Side chains at the interface of a minibinder and a response regulator

The target, a response regulator transcription factor from an uncultured Faecalibaculum species, has the sequence: MRVLVIEDEETLARLIESRLKRENYEVAVALEGDAGLLEALRGIYDLIILDVMLPGTSGFDILSELKQRRIPSRVIMLTARGALEDKLHGLKAGADDYVTKPFHLEELAARVNVQLRQQGANGRTAGDLELADQSNLLVCRTTGKSIELSARELGVMEYLLSHPQQILSRDQILDRVWGLDSDVTANNLEAYLSFLRRKLHSIGSAAAIKAVRGLGYRLEIKDA

The starting design is a 94-residue minibinder: MKLKVRIRKYGDFVVAAFEFKPKSLDNFESFKEAMKNEEARKKLLKELEEAKEIVEKEVQKEDPNLEVKLKAVMLVEKNGKFYARAYFLIVPKQ

The site has two main parts. One is a target helix presenting Ala35 and Leu38 among the charged Asp34, Glu39 and Arg42. The other runs from the target's Asp171 and Asp175 into an acidic loop containing Leu180. The binder covers both with its strands, while its first helix reaches the target's Glu10. All structures and outcomes here come from computer prediction, and none has been measured.

The first candidate is R6L/K32R/K71M/M74V. The binder's Arg6 hydrogen-bonds to the target backbone at Leu180 and Ser182, Lys32 lies against target Glu10, Lys71 forms a salt bridge with target Asp34, and Met74 packs on target Glu39. The variant's predicted grip is far looser than before. No reliable pose emerges. Losing polar contacts at positions 6 and 71 may contribute, but the substitutions cannot be judged separately.

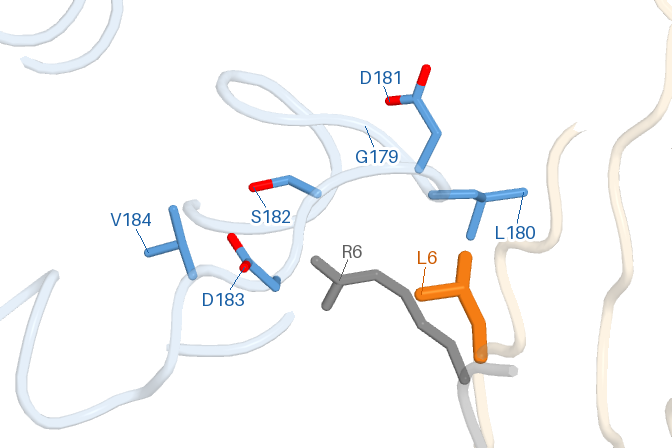
R6L, overlaid on the earlier pose, near target Leu180 and Ser182, with the old side chain gray, the new one orange and target residues blue. Each close-up shows one of several predicted models, with close polar atoms joined by dashes; the text counts only contacts that most of the models share.

Next comes V15Y/A72G. The binder's Val15 grazes target Leu38, and Ala72 sits against target Asp34 and Ala35. The effect on predicted binding is strongly detrimental. The model cannot place this binder with confidence. Tyrosine may crowd the helix, or glycine may remove packing and loosen its strand.

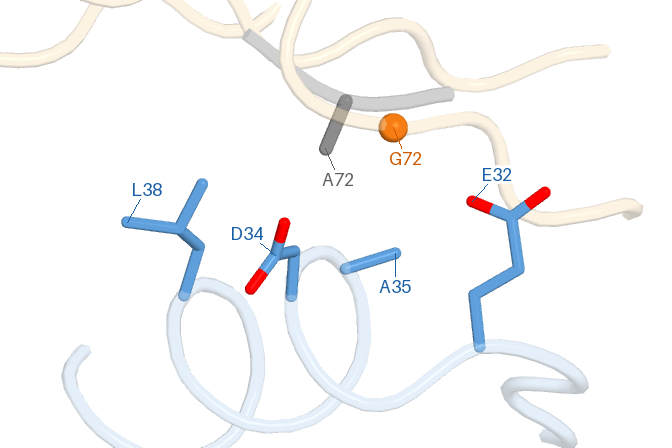
A72G beside target Asp34, Ala35 and Leu38.

L75M changes a binder leucine that only brushes target Val29. Compared with the starting design, the variant is predicted to bind about the same. Methionine makes the same marginal contact, suggesting that little depends on it, and the leucine stays.

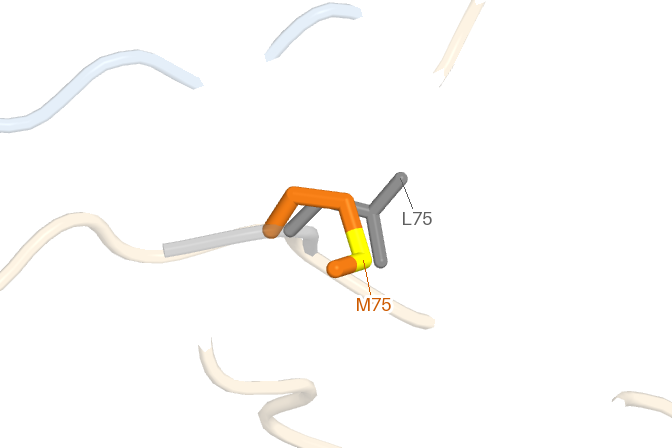
L75M, with no target residue close enough to be drawn.

E77K reverses the charge of a binder glutamate lying near the target's similarly charged Glu17. Modelled binding is preserved, with no clear gain. The lysine finds no steady partner, so the apparent repulsion probably costs little. Glu77 is retained.

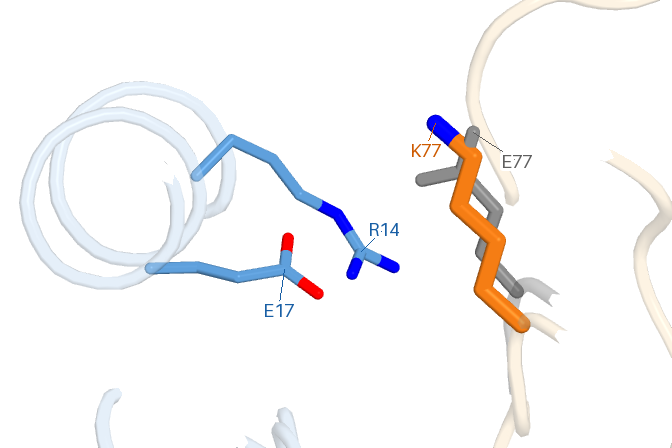
E77K with target Arg14 and Glu17.

Y87F removes the hydroxyl from a binder tyrosine that packs on target Leu38 and hydrogen-bonds to target Glu39. Set against the starting design, its predicted binding is far superior. Phenylalanine packs on both residues, and the pose shifts: binder Tyr10 gains a hydrogen bond to target Arg42, while binder Arg8 loses its salt bridge to target Asp175 and meets Leu180. A partly buried hydroxyl can cost more in lost water contacts than its hydrogen bond repays, and the plain ring may settle more comfortably. This becomes the best design so far.

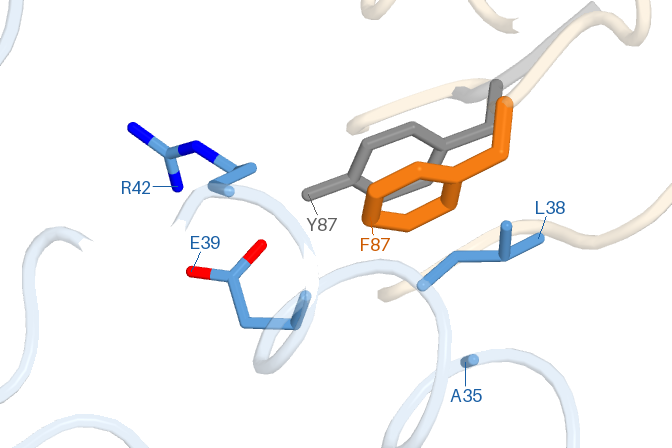
Y87F among target Ala35, Leu38, Glu39 and Arg42.

Consider R8Q/M74F/R85H/L89W. The binder's Arg8 and Arg85 touch target Leu180, Arg85 also pairs with target Glu39, Met74 packs on target Ala30 and Glu39, and Leu89 skims target Leu38. Together these substitutions greatly worsen predicted binding, leaving no trustworthy pose. Removing positive charge opposite an acidic surface while adding bulky rings could explain it.

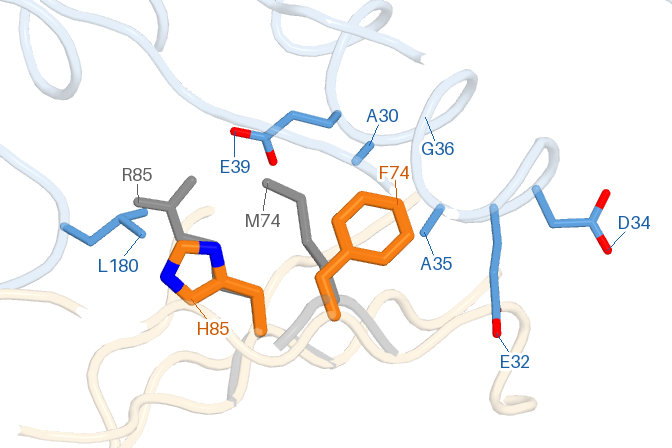
R85H and M74F, overlaid on the earlier pose, near target Ala30, Glu39 and Leu180.

In R6A/I7L/V14K/A40T, only the binder's Arg6 has a steady contact beforehand, against target Asp181. The variant's computed grip is tighter than that of the best design so far. Ala6 packs on target Leu180, Leu7 grazes target Asp171, and Lys14 and Thr40 make no lasting contact. Binder Arg8 regains its salt bridge to target Asp175. A small residue at position 6 may let the loop sit closer, although no single substitution can take the credit. All four are carried forward.

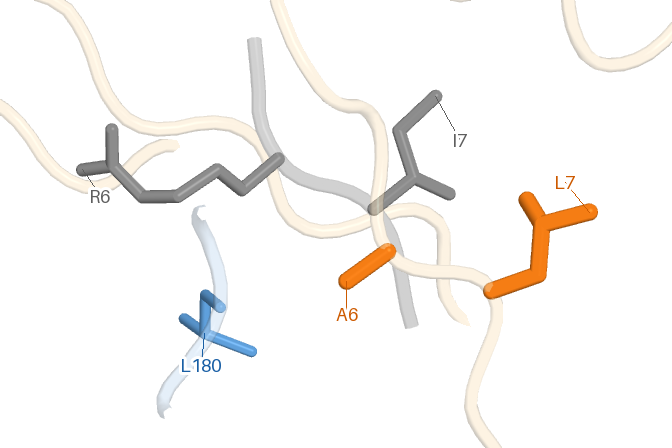
R6A and I7L near target Leu180, with the old binder overlaid on the new pose.

F13M/F87L replaces two binder rings: Phe13 packs on target Leu38 and Leu41, and Phe87 on target Leu38 and Glu39. The predicted effect on binding is very unfavorable. Met13 touches target Leu41 and Arg69 but leaves Leu38, while Leu87 keeps the same partners. Broad, flat rings probably cover this patch better than aliphatic chains do, though which loss matters more is unresolved.

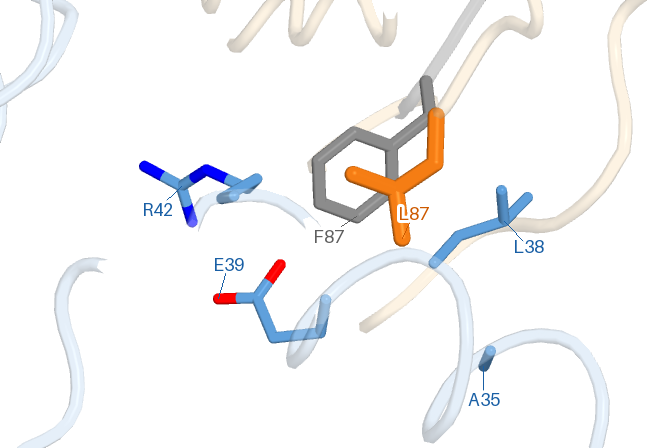
F87L among target Ala35, Leu38, Glu39 and Arg42.

S30F changes a binder loop serine that hydrogen-bonds to target Glu10. The variant and the best design so far are expected to bind about equally. The ring packs on target Glu10 and Arg14, perhaps making up for the hydrogen bond, while some binder contacts with the acidic loop disappear. Ser30 stays.

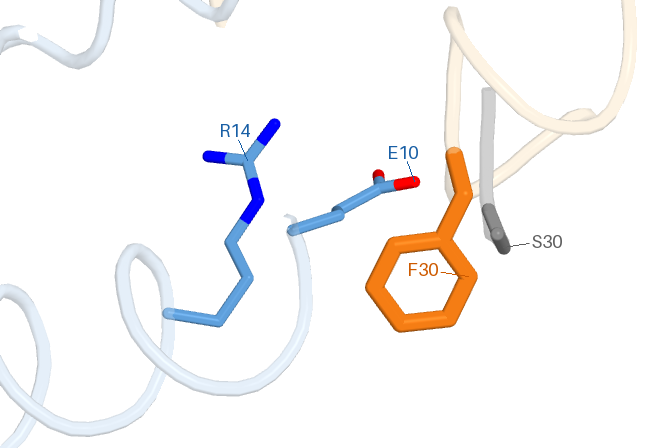
S30F beside target Glu10 and Arg14.

A72R puts a long, positive side chain where the binder's alanine meets target Asp34 and Ala35. Predicted binding is severely impaired, and no dependable pose is found. Arginine might seem a natural partner for aspartate, but the strand probably lies too close to the helix to accommodate it.

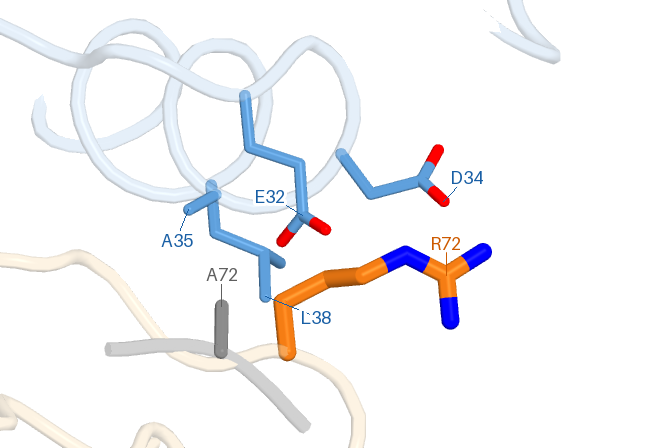
A72R with target Glu32, Asp34, Ala35 and Leu38.

L3G/E62R alters a binder loop residue and a binder helix residue, neither in steady contact with the target. Against the best design so far, its modelled binding is superior. Gly3 just reaches target Asp181, and Arg62 has no steady partner, so contacts do not explain the gain. Loop flexibility or a more positive net charge might help. Both substitutions are kept.

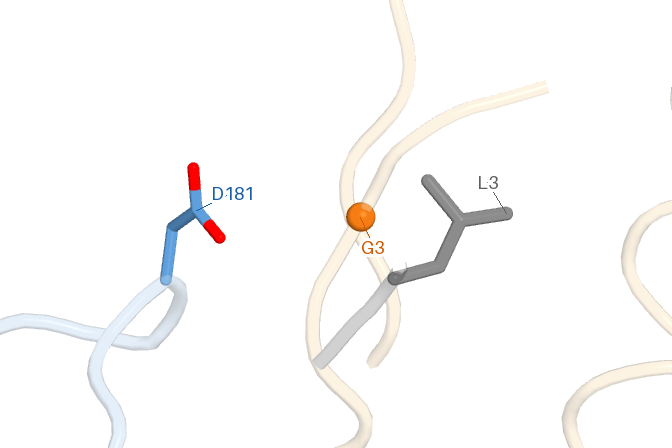
L3G near target Asp181.

Now take A72R/K78R. The binder's Ala72 still rests on target Asp34 and Ala35, and Lys78 forms a salt bridge with target Asp181. The pair sharply worsens predicted binding, and the pose becomes uncertain. Since A72R did the same alone, crowding at position 72 is a sufficient explanation, and we learn little about K78R.

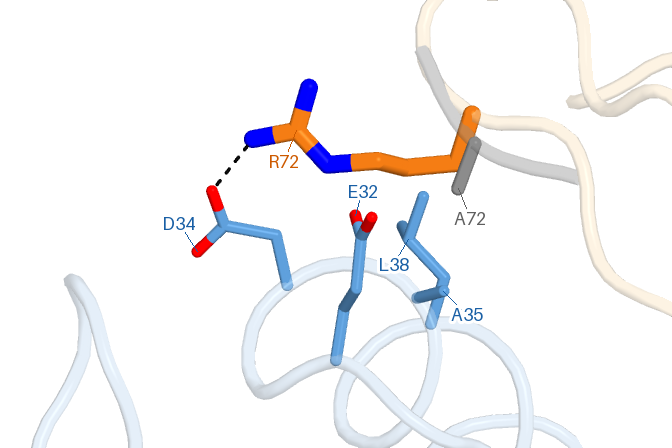
A72R facing target Asp34 and Ala35.

In L7A/S30Y/E33R/K71R, the binder's Leu7 grazes target Asp171, Ser30 hydrogen-bonds to target Glu10, Glu33 has no steady contact, and Lys71 pairs with target Asp34. The variant's predicted grip is much looser. Arg71 keeps the salt bridge, Tyr30 packs on Glu10, and Arg33 brushes it. However, Ala7 loses touch with the target, and binder Lys9 and Tyr10 lose hydrogen bonds to target Asp171 and Asp175. Disturbance of the first strand is a plausible cause, though it cannot be assigned to one substitution.

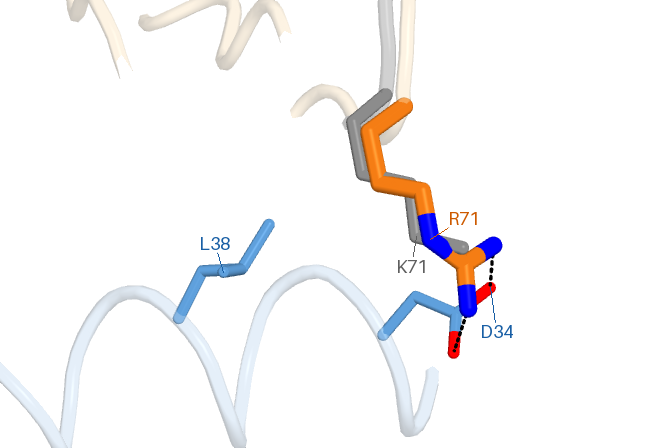
K71R beside target Asp34 and Leu38.

F13W enlarges the binder ring that lies on target Leu38 and Leu41. Its computed effect on binding is detrimental. Tryptophan keeps both partners, but binder Tyr10 no longer packs on target Asp175. The extra bulk may displace its neighbors, suggesting that phenylalanine is nearer the right size.

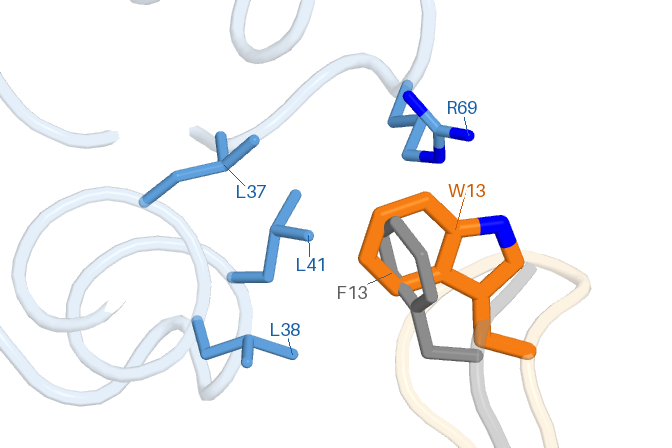
F13W with target Leu37, Leu38, Leu41 and Arg69.

K4H replaces a binder lysine that lies along target Asp181 and Ser182 and forms a salt bridge with Asp183. The variant is predicted to bind about as well as the best design so far. Histidine packs along the same stretch and hydrogen-bonds to the Ser182 backbone, which may compensate for the lost salt bridge. Lys4 is retained.

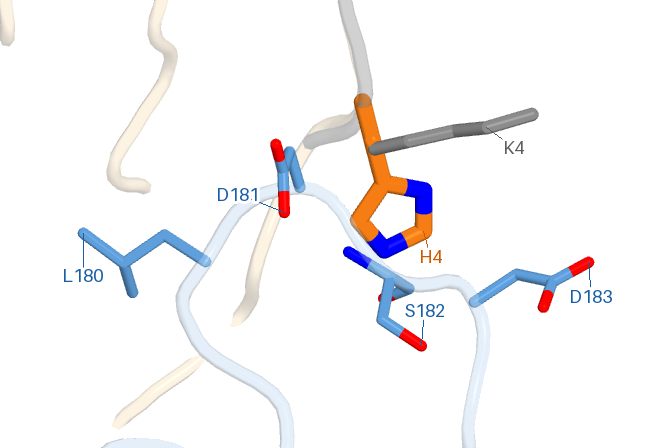
K4H along target Asp181, Ser182 and Asp183.

Then comes R8Y/F31V/M74D/R85Y. The binder's Arg8 and Arg85 form salt bridges with target Asp175 and Glu39, Phe31 packs on target Leu31, and Met74 on target Ala30 and Glu39. Modelled binding is greatly impaired, with no convincing pose. Both salt bridges become impossible and an aspartate would face Glu39, so charge mismatch is a likely contributor.

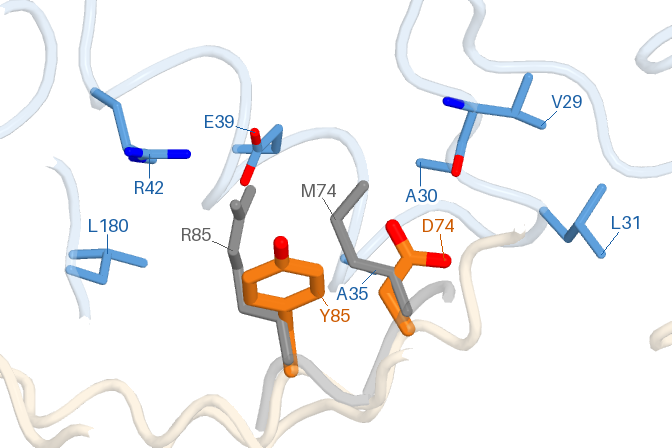
M74D and R85Y, overlaid on the earlier pose, near target Ala30, Glu39, Arg42 and Leu180.

The best design overall carries L3G/R6A/I7L/V14K/A40T/E62R/Y87F. It is predicted to bind far better than the starting design, with a confidently modelled interface. Its sequence is: MKGKVALRKYGDFKVAAFEFKPKSLDNFESFKEAMKNEETRKKLLKELEEAKEIVEKEVQKRDPNLEVKLKAVMLVEKNGKFYARAFFLIVPKQ

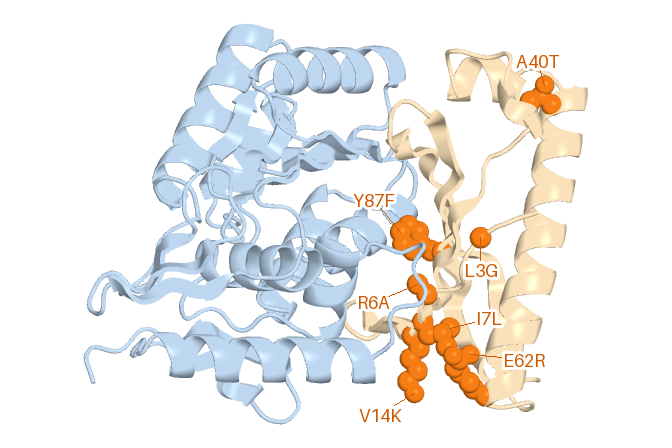
The whole final complex, with the target pale blue, the binder pale orange and side chains that differ from the start as orange spheres.

The predictions favor a close fit over the target's Leu38 helix. At binder position 87, phenylalanine is clearly preferred to tyrosine. At position 13 it is preferred to tryptophan, and replacing both rings with aliphatic chains fares badly. Position 72 appears to need a small residue such as alanine, and arginine there should be avoided.

Around this core, the favored design pairs binder Arg8, Lys71 and Arg85 with target Asp175, Asp34 and Glu39, and packs binder Met74 and Ala6 on target Ala30 and Leu180 respectively. These positions were changed only in groups, so their individual importance is uncertain. The same caution applies to keeping the first strand's hydrogen bonds to target Asp171 and Asp175. Binder positions 4, 30, 75 and 77 tolerate the single substitutions tried. Overall, the predictions favor well-sized nonpolar side chains at the center and positive charges around them, where there is room.